A binder for this site on the ethyl tert-butyl ether degradation protein EthD, from Comamonadaceae, faced mixed chemistry. A helical stretch set positively charged arginines beside hydrophobic side chains, while a nearby strand offered backbone groups for hydrogen bonding. The binder here was a nanobody. All structures and effects on binding were computed, not measured.

Target sequence: MTRYASMVLANPVPGREDAFNDWYTHVHIPDVLTIDGIVAATRYRLVAQRGGDPAIAGFSYLTIYEIETDDLRRVFRTLVARMGTALMPMSDAIAPERAFYDWEVLGPRVLADRAGVAAAAGARELPDAAVSEESA

Starting nanobody: EVQLVESGGGLVQPGGSLRLSCAASDYISNFDYMGWYRQAPGKGREFVAAIYSDGDTFYADSVKGRFTISRDNSKNTVYLQMNSLRAEDTAVYYCAAFRFSGSFPLYWGQGTQVTVSS

Predicted starting complex, target first:
């Protein structure tokens, strides 16, 4: 099976942020997670934009779905078949403009090695501020 | 904003045929999917059929072999040919369109009534 991340950018209708977040978290995500091949979801709120492409600017919310499948088109076909039906009701609190990006996973999740990081930083002859900030 | 306008609904006898049309106000080649959904009285909306931008199609099990979805990019129109109609096909039929790249809304039409009755 191949692993993907599906990135969904969205906004609430102005003045409807609480309803949007309630629906998204408690209704929408559980519905989406019933689709075979979608194995997890994480929601994010924008805290800062450090530059960016004007074409995707203006979204305050992101959901990342983790997908494991050998047929990604089937996963999205199922989503199309359910969205807007009784199986996946949409809210009037979500603004109609959304953006979707699908990414293939290139490798395993790499975790920080805190002991190794401290040792490596101490071994490098860095400017004095960097050495004084590193400890194991 | 994209407008979708359905037409071709009507009253038909069981075993009869109808062809629905969905005219779009934008190039239909710009959408990743276009499709048909339906809602019977007192029921939730359900999926009927969809067509990818590359021409690949998929159908709800209840309509496979009886319904055919197609597209004509030159007319910005998607069609639903409905054959061997049954009473349970009675519903308002809605056209919908998706685009998956960049900024993306789900567009819906206003619906067209199909009634299968003797």
């Amino acid at each position: 099976m191949t692993r993907y991340a599906s990135m969904v950018l969205a906004n609430p209708v102005p003045g409807r942020e609480d309803a949007f977040n309630d629906w998204y978290t408690h209704v929408h995500i559980p519905d989406v997670l019933t689709i075979d091949g979608i194995v997890a979801a994480t929601r994010y709120r924008l805290v800062a934009q450090r530059g960016g492409d004007p074409a995707i600017a203006g979204f305050s919310y992101l959901t990342i779905y983790e997908i494991e499948t050998d047929d990604l088109r089937r996963v999205f076909r199922t989503l199309v078949a359910r969205m807007g039906t009784a199986l996946m009701p949409m809210s009037d609190a979500i603004a109609p403009e959304r953006a979707f990006y699908d990414w293939e996973v290139l490798g395993p999740r790499v975790l920080a090695d805190r002991a190794g990081v401290a040792a490596a930083a101490g071994a490098r002859e860095l400017p004095d501020a960097a050495v004084s900030e590193e400890s194991a | 904003e994209v407008q979708l306008v359905e037409s071709g609904g009507g009253l038909v006898q069981p075993g009869g045929s109808l062809r629905l049309s969905c005219a779009a106000s934008d190039y239909i080649s710009n959408f990743d999917y276009m499709g048909w959904y339906r809602q019977a009285p007192g029921k939730g909306r359900e999926f009927v059929a969809a067509i990818y931008s590359d021409g690949d199609t998929f159908y709800a099990d209840s309509v496979k072999g009886r319904f055919t979805i197609s597209r004509d990019n030159s007319k910005n129109t998607v069609y639903l040919q409905m054959n061997s109609l049954r009473a349970e096909d009675t519903a308002v039929y809605y056209c919908a369109a998706f685009r998956f790249s960049g900024s993306f809304p789900l567009y819906w039409g206003q619906g067209t009534q199909v009634t299968v009755s003797s």

Numbering runs sequentially along each chain, without an antibody scheme, and every mutation was in the nanobody. At the start, its D54 and D56 formed salt bridges with target R73, its Y33 and F58 lay against target V80, and its F104 paired backbone to backbone with target R98.

## Round 1: positions 100 and 102

CDR3 received F to L at position 100 and G to R at position 102. The phenylalanine had grazed target V80 and F100, and the glycine target R98 to F100. The variant was predicted to bind worse. It could not be placed reliably, so neither mutation could be singled out, and the starting design remained the running best.

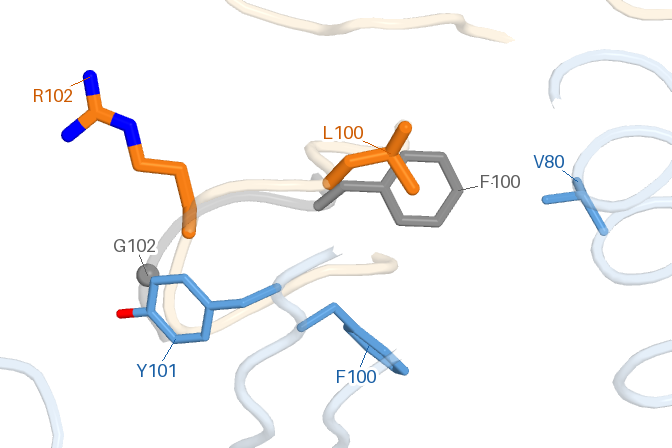
F to L at position 100 and G to R at position 102 near target V80, F100 and Y101, with old side chains gray, new ones orange and target residues blue. Only one of the repeated predictions is pictured each time, with dashes for its possible hydrogen bonds; the description keeps to bonds found in a majority of the models.

## Round 2: CDR2 and CDR3

F to Y at position 58 altered a CDR2 ring resting on target R77 and V80. With it came S to R at position 101, G to D at position 102 and F to Y at position 104, where the serine and glycine had only brushed the target strand and the phenylalanine had hydrogen-bonded to it. The set came out behind in the prediction and was dropped. Its placement was too uncertain to reveal why.

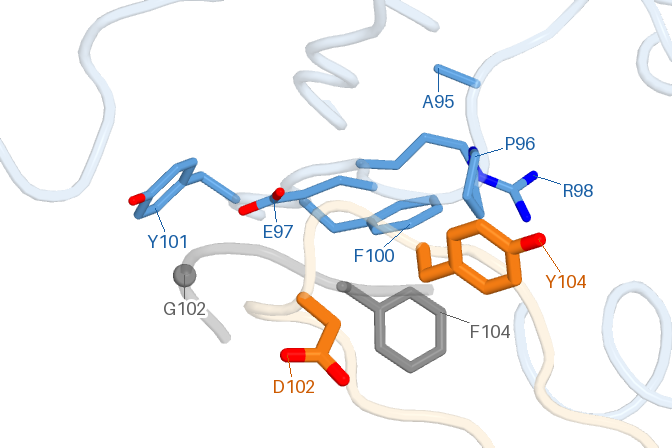
F to Y at position 104 and G to D at position 102, overlaid on the earlier pose, near target P96, E97 and R98.

## Round 3: positions 58 and 106

F to E at position 58 replaced that same ring, while L to M at position 106 changed a CDR3 contact with target M83. The pair was expected to enhance affinity and became the running best. M106 kept the M83 contact, but E58 found no steady partner. Nanobody D54 gained a salt bridge to target R77, and Y52 left target R73. Extra negative charge plausibly suited the arginines, though neither mutation was tested alone.

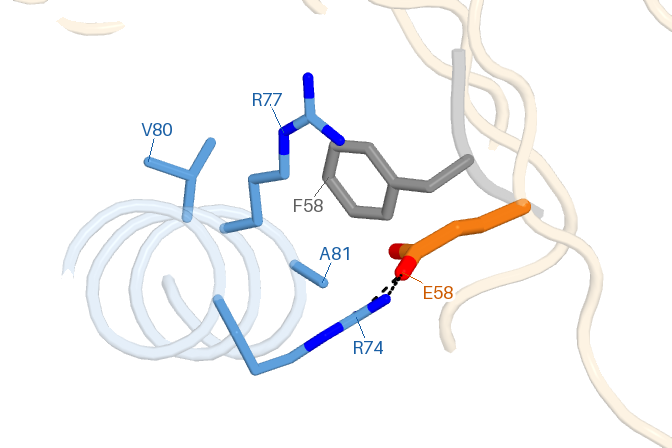
F to E at position 58, with target R74, R77, V80 and A81.

## Round 4: positions 52 and 100

Y to Q at position 52 and F to I at position 100 removed two rings, which by now leaned on target R77 and on target F76 and V80, respectively. Predicted binding was far worse, and both were discarded. No trustworthy pose emerged, so lost packing at either site was only a possible explanation.

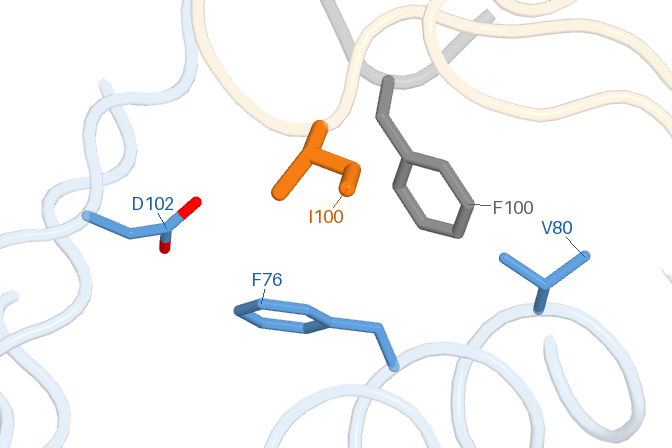
F to I at position 100, with target F76, V80 and D102.

## Round 5: position 103

S to A at position 103 took the hydroxyl from a CDR3 residue skimming target E97 and R98. This was predicted to be harmless, with no gain, and serine stayed. The alanine settled against E97, suggesting that the hydroxyl had contributed little.

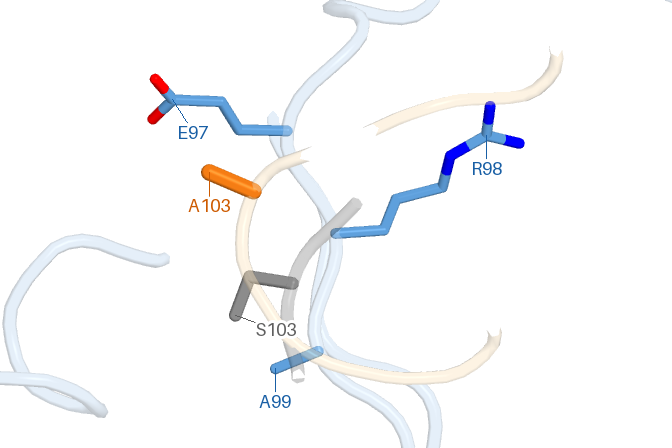
S to A at position 103, with target E97, R98 and A99.

## Round 6: positions 33 and 102

Y to F at position 33 changed the CDR1 ring on target V80, and G to L at position 102 enlarged a residue grazing target R98 and A99. Together they were expected to reduce affinity and were not kept. Both new residues made the same contacts as the old, leaving the loss unexplained.

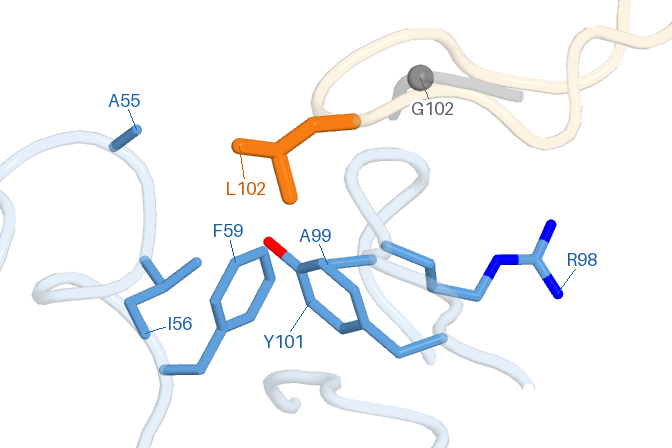
G to L at position 102, with target F59, R98 and A99.

## Round 7: position 102

G to T at position 102 put a small, branched side chain at that lightly touching position. The prediction was essentially level, and glycine was retained. The threonine just reached target F100, while nanobody F98 lost its packing there. Glycine's flexibility was apparently dispensable.

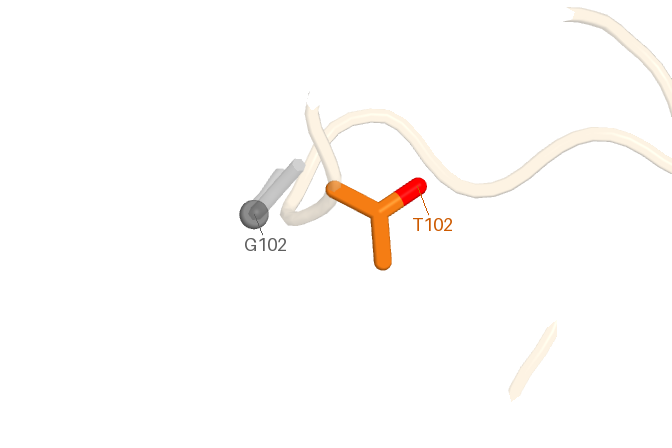
G to T at position 102, with the old binder overlaid on the new pose.

## Round 8: positions 33 and 100

Y to H at position 33 was combined with F to L at position 100. Both original rings had touched target V80, and the phenylalanine also met target F76. This design was predicted to bind worse and was set aside. H33 still reached V80, but L100 only brushed target F100, which nanobody F98 no longer packed against. Thinner hydrophobic packing in this version of the loop may have contributed, as may the histidine.

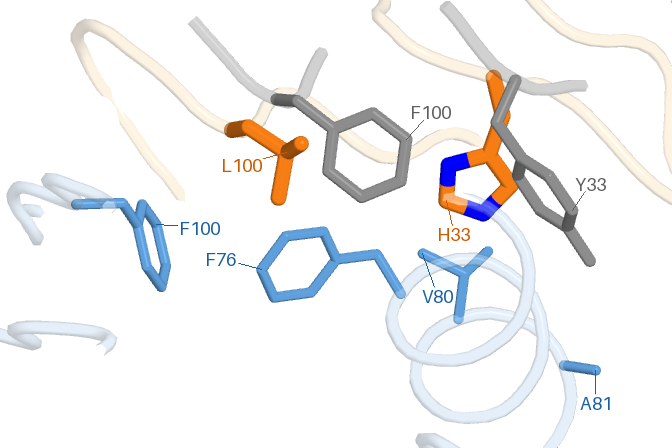
F to L at position 100 and Y to H at position 33, with target F76, V80 and A81.

## Round 9: positions 34 and 105

M to L at position 34 changed a CDR1 residue with no steady target contact, and P to I at position 105 replaced a CDR3 proline lightly touching target P96 and R98. The pair came out ahead in the prediction and was carried forward.

L34 stayed out of the interface, whereas I105 packed on P96. Nanobody F104 gained packing on target M83 and a backbone hydrogen bond to R98, and framework Y37 bonded to the backbone of target A81, although nanobody F98 lost target F100. Releasing the proline's constraint may have let the loop settle, but an indirect effect of L34 could not be excluded.

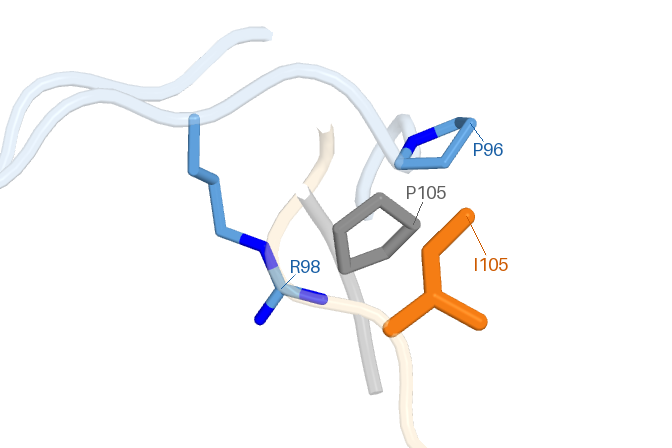
P to I at position 105, with target P96 and R98.

## Round 10: position 33

Y to R at position 33 exchanged a ring lying on target V80 and A81 for a flexible, charged chain. It was predicted to be helpful and joined the running best. R33 touched V80 without forming a salt bridge to the target. Nanobody E58, S103 and F104 gained packing on target R77, E97 and V80, respectively, while the Y37 contact with A81, the I105 contact with P96 and the new F104 hydrogen bond were lost. Removing the ring perhaps allowed a better overall fit.

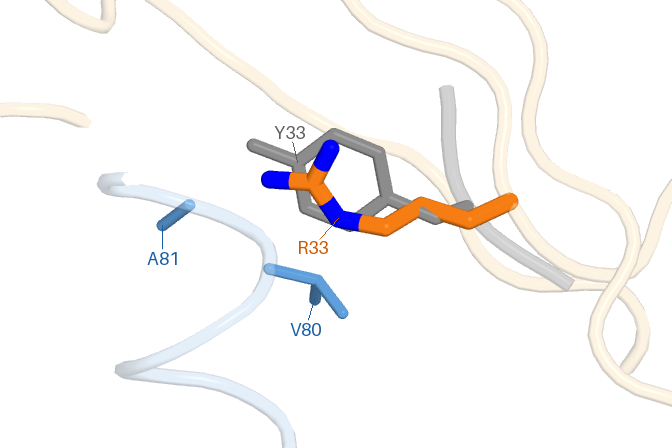
Y to R at position 33, with target V80 and A81.

## Round 11: CDR2 acids and CDR3 rings

D to W at position 54 removed an acid bridging target R73 and R77, and E to D at position 58 shortened one resting on R77. Alongside came F to Y at position 98, which had grazed target V80, and F to H at position 100, which had packed on target F76 and V80. The variant fell far behind in the prediction and was abandoned. It had no dependable pose; the lost salt bridges were a natural suspect, but all four mutations were confounded.

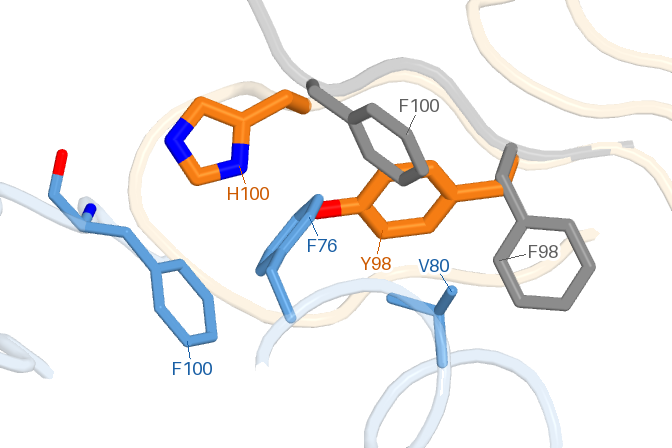
F to H at position 100 and F to Y at position 98, overlaid on the earlier pose, with target F76, V80 and F100.

## Round 12: position 103

S to R at position 103 lengthened the residue lying against target E97. The mutation was expected to enhance affinity and was adopted. R103 formed a salt bridge with E97, packed on it and on target F59, and hydrogen-bonded to the backbone of target A57. Its reach probably mattered, since serine and alanine had stopped short of this loop.

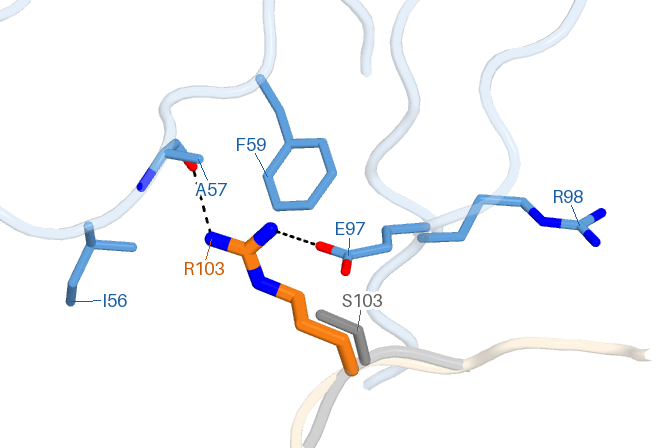
S to R at position 103, with target A57, F59 and E97.

## Round 13: four CDR3 positions

F to L at position 98 and F to L at position 100 replaced rings on target V80, the latter also touching target F76. S to R at position 101 and G to P at position 102 changed residues without steady contacts. The combination was predicted to bind better and became the running best.

L98 held V80 and L100 held F76, while R101 and P102 stayed clear of the target. Nanobody F104 gained F76, and M106 lost target M83. Smaller side chains may have made room for F104, or proline may have shaped the loop. L100 had appeared in two poorer designs, so its value may have depended on its neighbors.

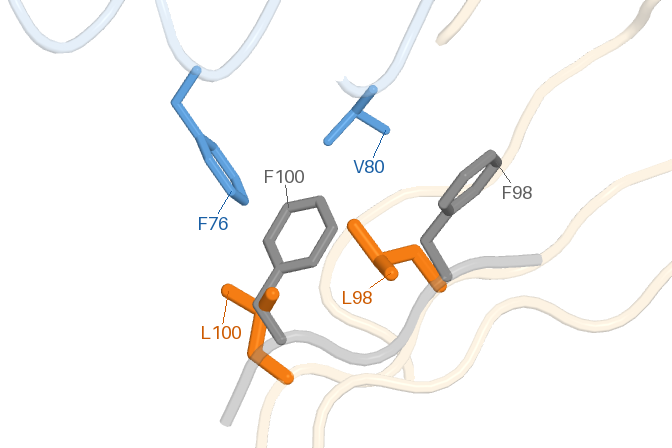
F to L at positions 98 and 100, with target F76 and V80.

## Round 14: position 52

Y to R at position 52 replaced the CDR2 ring against target R77. This was predicted to be harmful, and tyrosine stayed. R52 still packed there but brought like charges together, and the salt bridges from nanobody D54 to R77 and from D56 to target R73 disappeared. Repulsion probably disturbed the charge network.

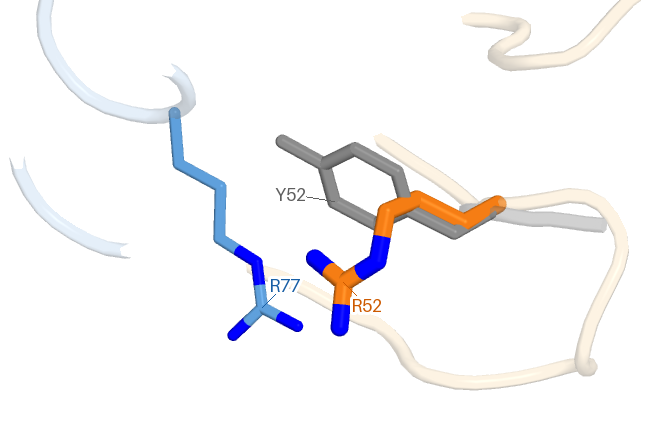
Y to R at position 52, with target R77.

## Round 15: position 98

L to Y at position 98 restored a ring where leucine touched target V80. Expected affinity fell, so leucine was kept. Y98 reached both V80 and target F76, and nanobody Y37 gained target A81, but F104 lost F76. The tyrosine seemed to crowd out a more useful contact.

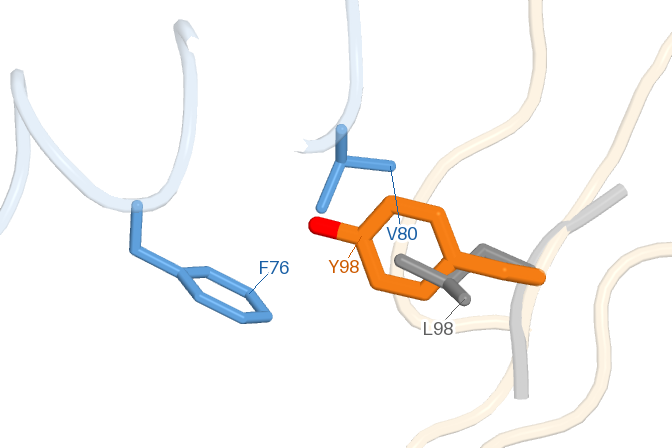
L to Y at position 98, with target F76 and V80.

## Round 16: position 33

R to V at position 33 put a short hydrophobe in place of the arginine on target V80. Predicted binding was about the same, and arginine remained. V33 also packed on V80. Nanobody E58 traded target R77 for a salt bridge with target R74, M106 regained target M83, and F104 lost V80. The arginine's charge was therefore probably unnecessary.

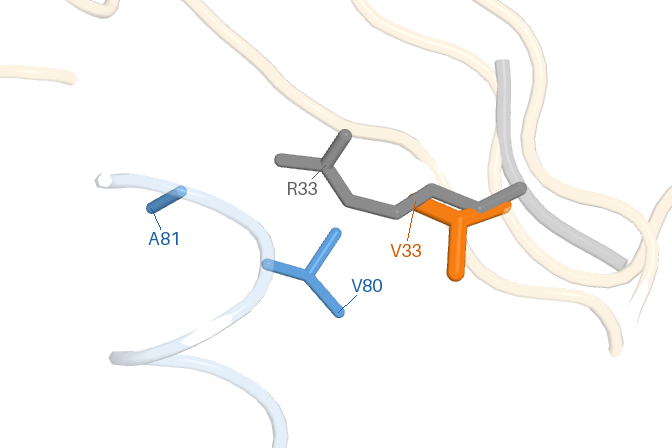
R to V at position 33, with target V80 and A81.

## Round 17: position 103

R to W at position 103 replaced the side chain engaging target A57, F59 and E97. It came out even in the prediction and was not adopted. W103 packed on target A55, F59, E97 and A99, while nanobody L100 lost target F76. Broad packing apparently compensated for the missing salt bridge and hydrogen bond.

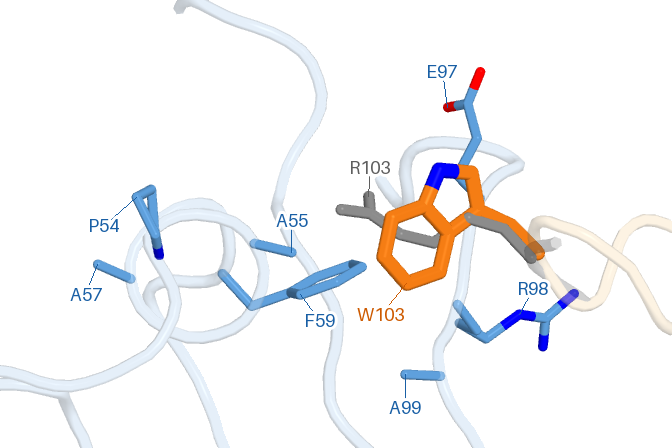
R to W at position 103, with target A55, F59, E97 and A99.

## What the target favored

The best design came from round 13, carrying the mutations of rounds 3, 9, 10, 12 and 13. It was predicted to bind far better than the start, with a confidently modelled interface.

Final nanobody: EVQLVESGGGLVQPGGSLRLSCAASDYISNFDRLGWYRQAPGKGREFVAAIYSDGDTEYADSVKGRFTISRDNSKNTVYLQMNSLRAEDTAVYYCAALRLRPRFIMYWGQGTQVTVSS

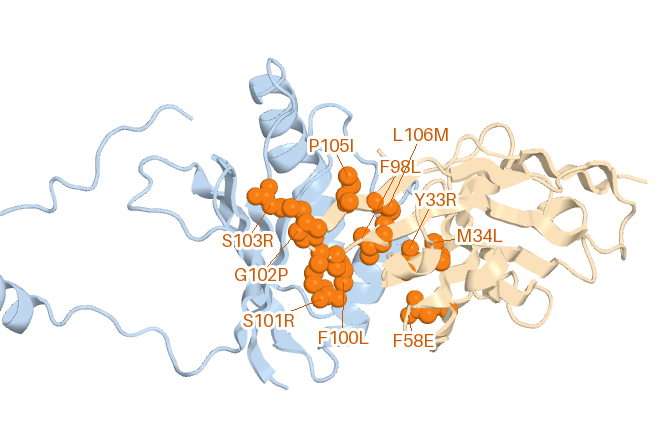
The final complex, with the target pale blue, the nanobody pale orange and side chains that differ from the start as orange spheres.

The predictions favored an acidic CDR2 opposite target R73 and R77, with D54 and D56 each bridging both arginines and Y52 and E58 resting on R77. Over the hydrophobic patch, they favored nanobody F104 spanning target F76, V80, M83 and F100 while pairing with the R98 backbone, supported by leucines at 98 and 100 and by I105 on target P96. Framework Y37, R45, F47 and W108, never varied, covered the target from V80 to A86.

Position 33 did well with arginine or valine against target V80, and position 103 with a large side chain, arginine or tryptophan, reaching target F59 and E97. The clearest things to avoid were positive charge at position 52 and a bulky tyrosine at position 98 that competed with nanobody F104.